# Designing a nanobody against a DUF4286 domain-containing protein

The target is a DUF4286 domain-containing protein from Planctomycetota.

Target sequence: MPIAYTVTARFEEHDVAEDFVHWLRFGHMRAVLDGGADRAEVVRWTEPEEEETTVTVRYRFPDRVAFDTYLAHHAPGLRDEGAERFPPSRGVTFSRIVGEILLPE

Starting nanobody, numbered sequentially rather than by an antibody scheme: QVQLQESGGGLVQAGGSLRLSCAASGTTSSILAMGWYRQAPGKERELVAGITSSGRLVYADSVKSRFTISRDNAKNTVYLQMNSLKPEDTAVYYCAALDLNYDPGPYWGQGTQVTVSS

All structures and binding changes here are computer predictions, not laboratory measurements.

## 1. G105->D

Each mutant is compared with the parent, the best design so far. In the binder's CDR3, G105 only grazes target R79, D80 and A83. Is G105->D at least as good as the parent?

No, it is predicted to fall short, and the mutant has no reliable pose. Aspartate may be repelled by target D80, or the loop may need glycine's flexibility.

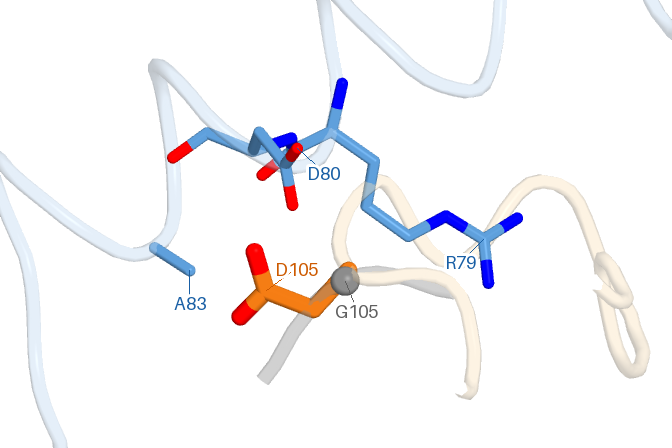
G105->D laid onto the parent's pose, with the old side chain gray, the new one orange and target R79, D80 and A83 blue. Each close-up shows one of several predicted models, with close polar atoms joined by dashes; some don't hold up in repeat predictions, and the text doesn't count them.

## 2. L98->R

Binder L98, in CDR3, rests against target L71 and R79. Is L98->R worth making?

Probably not, since binding is predicted to fall. The mutant cannot be placed with confidence. A long, positive side chain plausibly fits poorly between a leucine and another arginine.

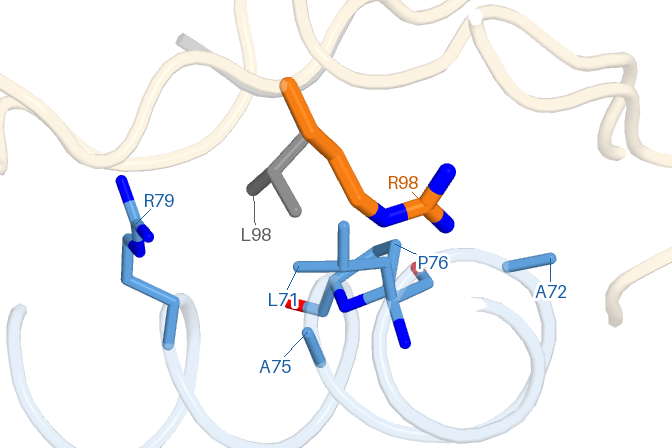
L98->R laid onto the parent's pose, near target L71, P76 and R79.

## 3. L100->D

In CDR3, L100 hydrogen-bonds through its backbone to target R79 and packs against target R96. Is binding lost with L100->D?

Yes, predicted binding declines, and the pose is uncertain. Two nearby arginines might seem to invite an acid, but leucine's nonpolar contact with R96 may matter more.

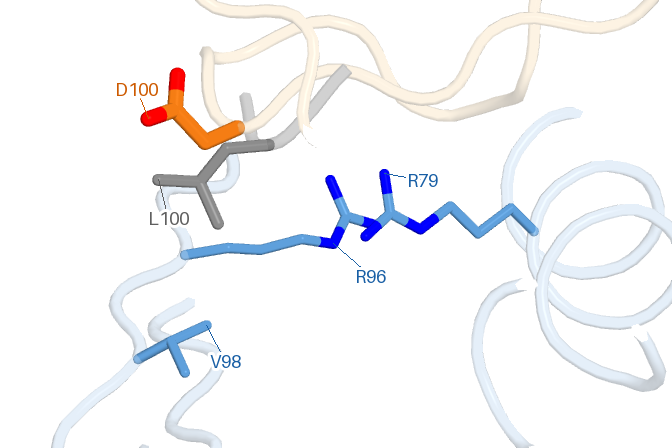
L100->D with target R79, R96 and V98.

## 4. L100->H

The parent still has L100 beside target R79 and R96. Does L100->H favour or disfavour binding?

It is predicted to disfavour binding, again with no trustworthy pose. Histidine and aspartate are both more polar than leucine, which suggests a preference for a greasy side chain here.

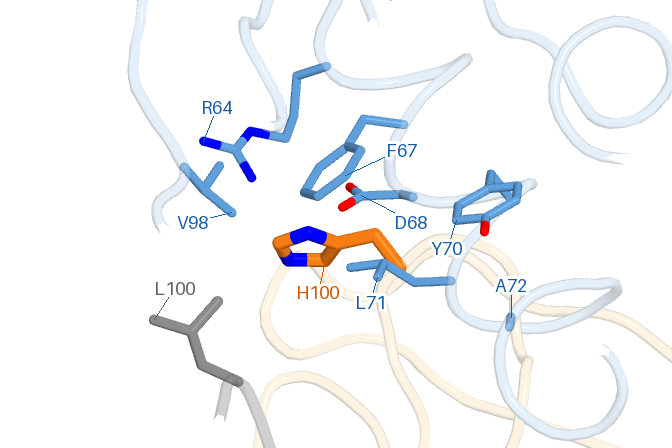
L100->H laid onto the parent's pose, with target residues including R64, D68, L71 and V98.

## 5. L98->F

L98->F puts an aromatic ring where the binder's leucine meets target L71 and R79. Does it match or beat the parent?

No, it is expected to bind less well, and no dependable pose emerges. Phenylalanine and arginine are both larger than leucine, so space may be tight.

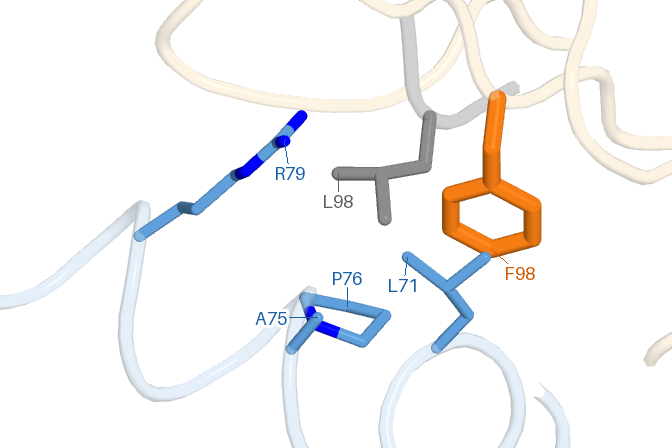
L98->F with target L71, A75, P76 and R79.

## 6. S54->R

In CDR2, S54 hydrogen-bonds to target D68. Is S54->R worthwhile?

Not for binding, where little change is expected, so the parent stays. Arginine could pair with target D68 but be repelled by target R64. With the pose uncertain, that trade-off is only a guess.

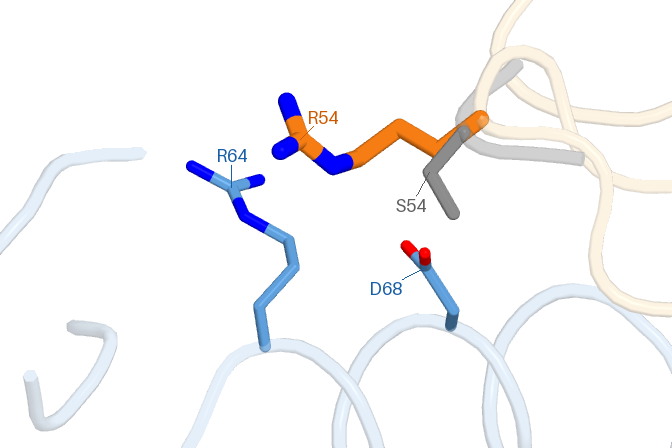
S54->R with target R64 and D68.

## 7. V58->I

V58, also in CDR2, lies against the target's helical residues A72 and H73. Does V58->I cost any binding?

No, a large gain is predicted, and this mutant becomes the parent. I58 packs against A72, though no longer H73. Elsewhere, binder T52 gains a hydrogen bond to target D68, while binder P106 and W108 pick up packing against target R79 and P76, respectively. The extra methyl group may seat the whole nanobody better.

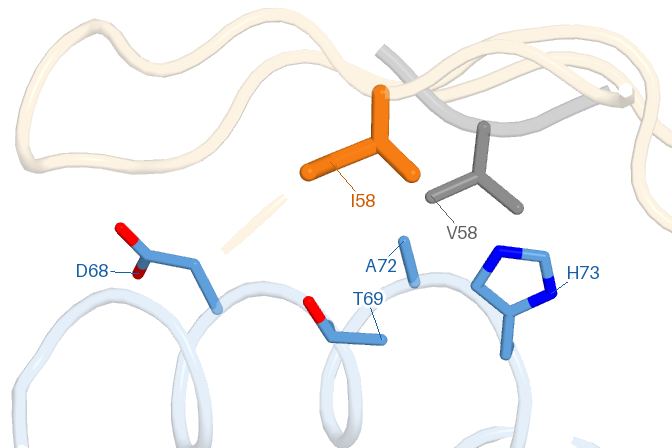
V58->I with target D68, T69, A72 and H73.

## 8. D103->I

In CDR3, D103 packs against F94 on a target strand and forms a salt bridge with target R96. Does D103->I help or hinder binding?

It hinders it greatly in the prediction, leaving no convincing pose. Isoleucine can form neither salt bridges nor side-chain hydrogen bonds, so the loop may lose a polar anchor.

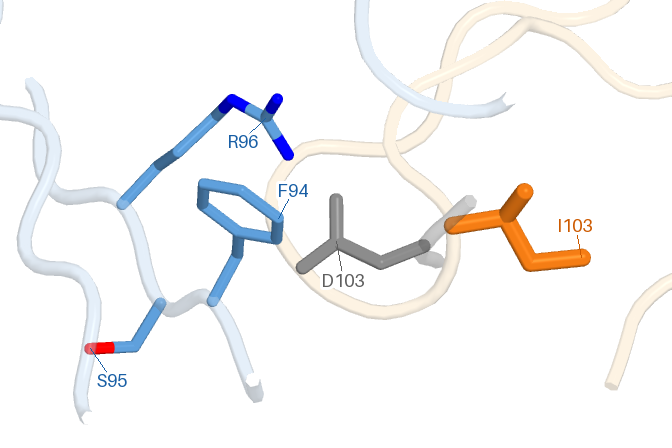
D103->I with target F94, S95 and R96.

## 9. P104->E

The next CDR3 residue, P104, makes only glancing contact with target A83 and P88. Does P104->E hold its own against the parent?

Yes, it is predicted to surpass it, and the mutation is carried forward alongside V58->I. E104 packs against P88 in a target loop. It forms no salt bridge, so the gain may come from longer reach or a less constrained backbone.

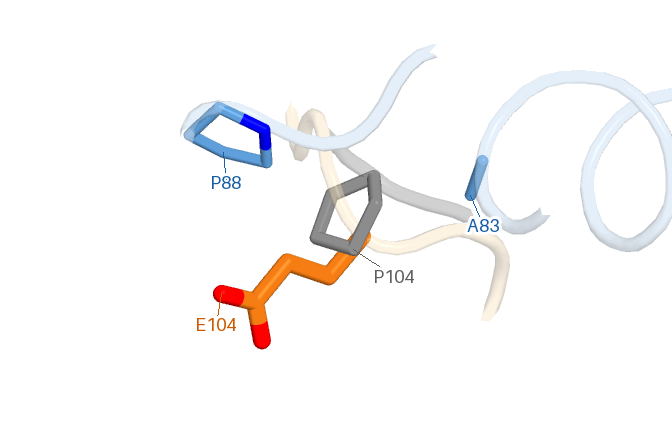
P104->E with target A83 and P88.

## 10. L32->E

In CDR1, L32 sits against target L71. Would L32->E pay off?

Probably not: predicted binding drops sharply, and the pose is unreliable. The likely cost is trading a hydrophobic contact for a charge that prefers water.

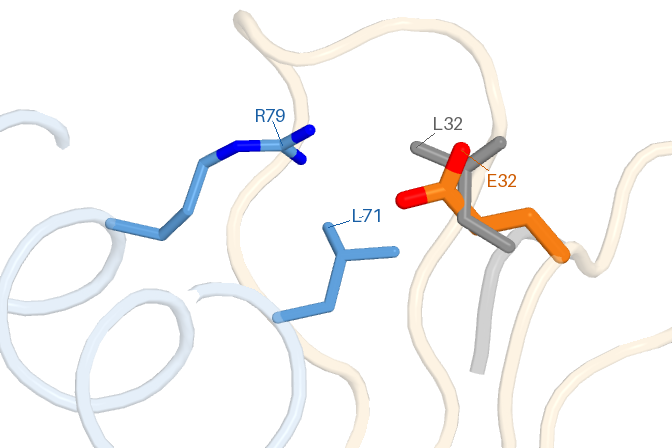
L32->E laid onto the parent's pose, near target L71 and R79.

## 11. P106->F

P106, in CDR3, nestles against target P76, R79 and D80. Is binding lost with P106->F?

Yes, a steep decline is predicted, with no credible pose. Proline is compact and stiffens the backbone, and phenylalanine probably cannot reproduce that fit.

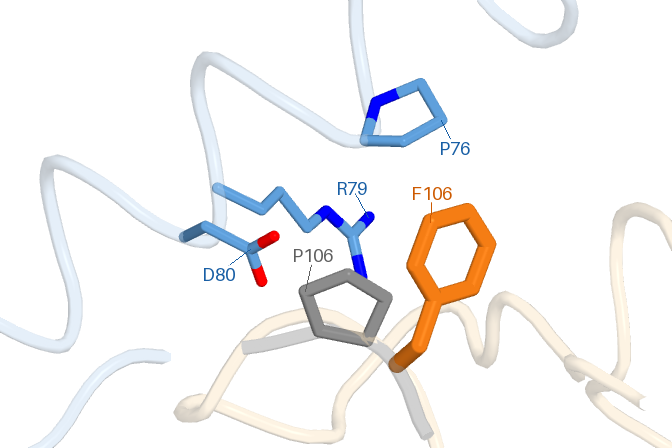
P106->F with target P76, R79 and D80.

## 12. D103->F

In the current parent, D103 packs against target F94 and hydrogen-bonds to its backbone. Does D103->F work for or against binding?

It is predicted to work strongly against it. F103 touches target F94, S95 and R96, but the hydrogen bond is gone. In CDR2, T52 loses its packing with target L71, and S53 and S54 lose contact with target R64. As with isoleucine, nonpolar surface seems a poor substitute for aspartate's polar grip.

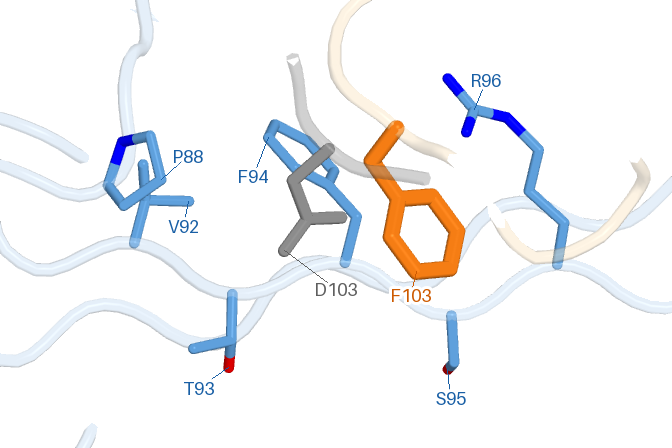
D103->F with target residues including F94, S95 and R96.

## 13. P106->L

P106->L places a branched aliphatic side chain where the binder's proline meets target P76, R79 and D80. Does it reach the parent's level?

No, it is predicted to fall far short. L106 keeps only P76. Binder L100 gains packing with target I97, and binder D103 a salt bridge with target R96. However, framework Y37 loses its hold on target A72 and P76, and framework L47 on A72. Both replacements tried suggest that proline's shape helps position the binder.

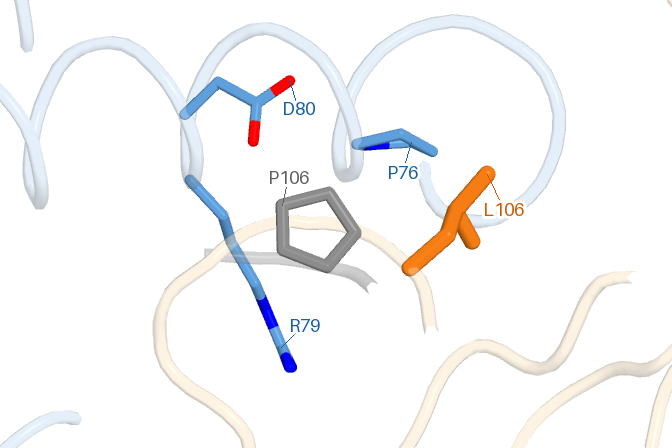
P106->L with target P76, R79 and D80.

## 14. L32->D

Binder L32 still packs against target L71. Is the shorter acid, L32->D, worth trying?

Probably not, as a large loss of binding is predicted and the pose is doubtful. Both acids fare badly, pointing to charge or lost hydrophobic contact rather than length.

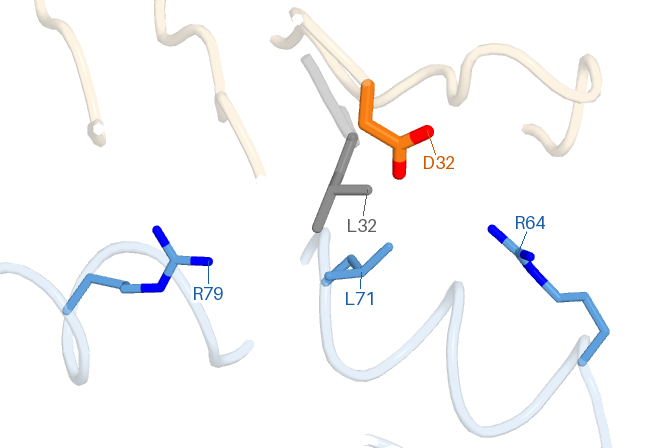
L32->D laid onto the parent's pose, near target R64, L71 and R79.

## 15. R56->K

In CDR2, R56 lies along target V65 and D68 and forms a salt bridge with D68. Does R56->K weaken binding?

Yes, severely in the prediction, and the mutant finds no clear pose. Lysine keeps the charge, so arginine's reach and its flat, hydrogen-bonding guanidinium group probably matter.

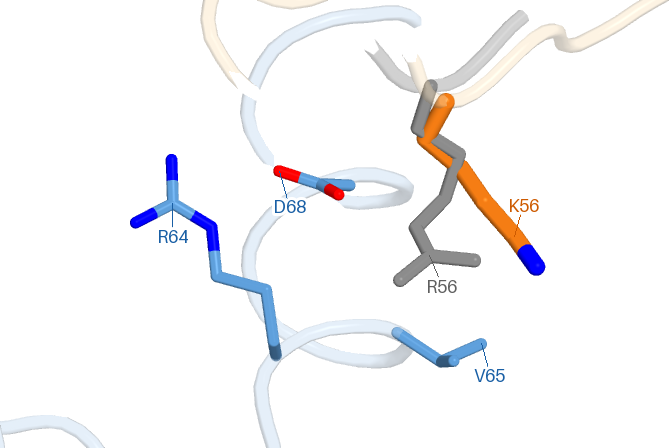
R56->K with target R64, V65 and D68.

## 16. A33->L

A33, in CDR1, just brushes target L71. Does A33->L favour or disfavour binding?

It is predicted to favour binding, and joins V58->I and P104->E in the parent. L33 packs against target A72 and P76, probably filling nonpolar space that alanine leaves empty.

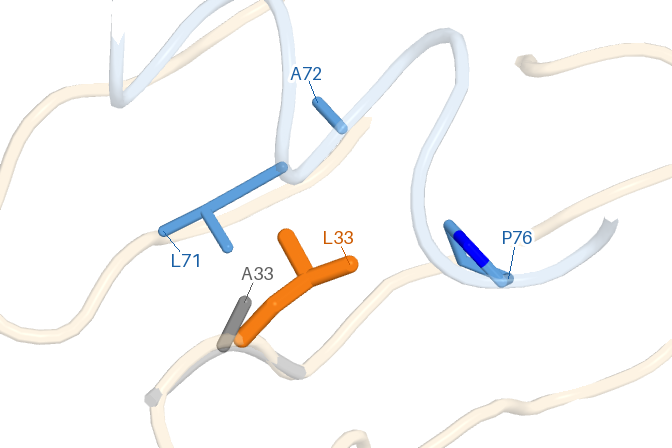
A33->L with target L71, A72 and P76.

## 17. I58->Y

In CDR2, I58 now packs against target D68 and A72. Is I58->Y at least the parent's equal?

No, weaker binding is predicted. Y58 keeps both contacts, packs against target T69 and hydrogen-bonds to its side chain and backbone. Binder D103 also gains a salt bridge with target R96. Yet binder T52 loses its packing with target L71, and binder S53 and S54 lose contact with target R64. The ring may displace CDR2, making isoleucine a better size than either valine or tyrosine.

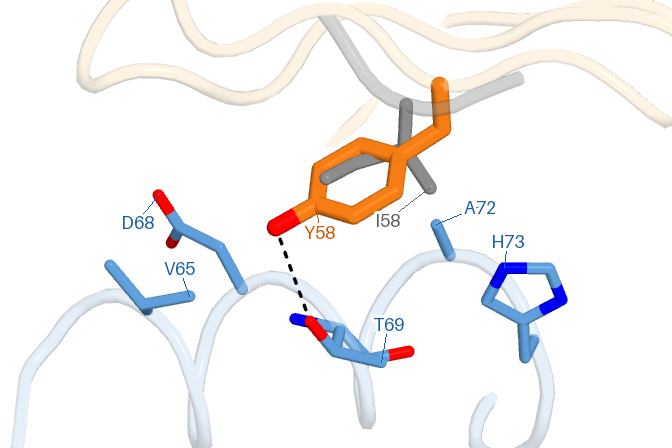
I58->Y with target D68, T69, A72 and H73.

## 18. Y59->Q

Y59, in CDR2, hardly reaches target H73. Is there anything to gain from Y59->Q?

No real change in binding is expected, and the parent stays. Q59 makes no consistent contact with the target, so this position probably contributes little.

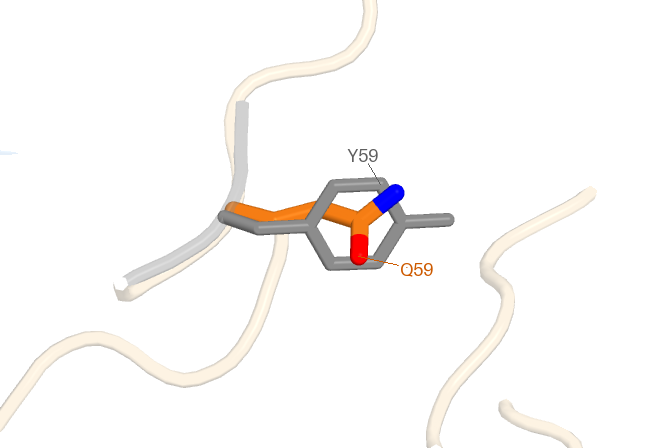
Y59->Q, with no target residue close enough to be drawn.

## What this target wants from a binder

The best design carries A33->L, V58->I and P104->E. Its modelled interface is confident, and it is predicted to bind far better than the starting nanobody.

Final sequence: QVQLQESGGGLVQAGGSLRLSCAASGTTSSILLMGWYRQAPGKERELVAGITSSGRLIYADSVKSRFTISRDNAKNTVYLQMNSLKPEDTAVYYCAALDLNYDEGPYWGQGTQVTVSS

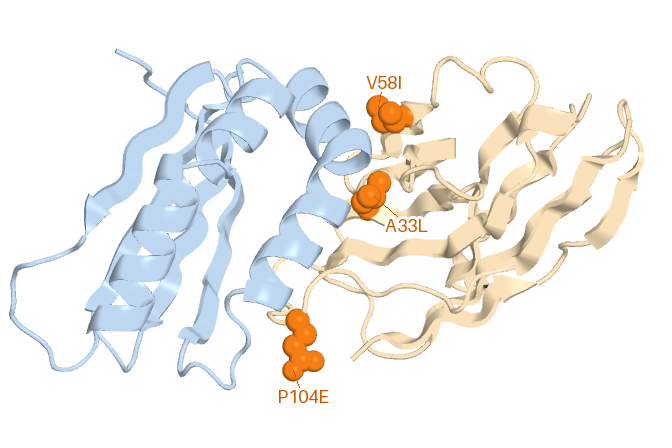
The final complex, with the target pale blue, the binder pale orange and the side chains that differ from the start as orange spheres.

The predictions favour moderately sized aliphatic side chains against the target's helical surface: binder L32 on L71, L33 on A72 and P76, I58 on D68 and A72, and L98 on R79. Compact P106 sits against target P76, R79 and D80. The binder's framework residues Y37, L47 and W108 complete this patch, though none is tested by mutation.

Polar contacts flank it. Binder T52 and S54 hydrogen-bond to target D68, and S53 to target R64, while R56 forms a salt bridge with D68 and is strongly preferred to lysine. In CDR3, the backbones of D99 and L100 hold target R79, and N101 and D103 hydrogen-bond to the strand backbone at target R96 and F94. Leucine is favoured at binder position 100, aspartate at 103 and glutamate at 104, beside target P88.

The predictions argue against acids at binder positions 32 and 105, polar replacements at 100, larger side chains at 98 and 106, hydrophobic ones at 103, and tyrosine at 58. They favour modest additions that fit the existing interface over new local contacts that come at the expense of others.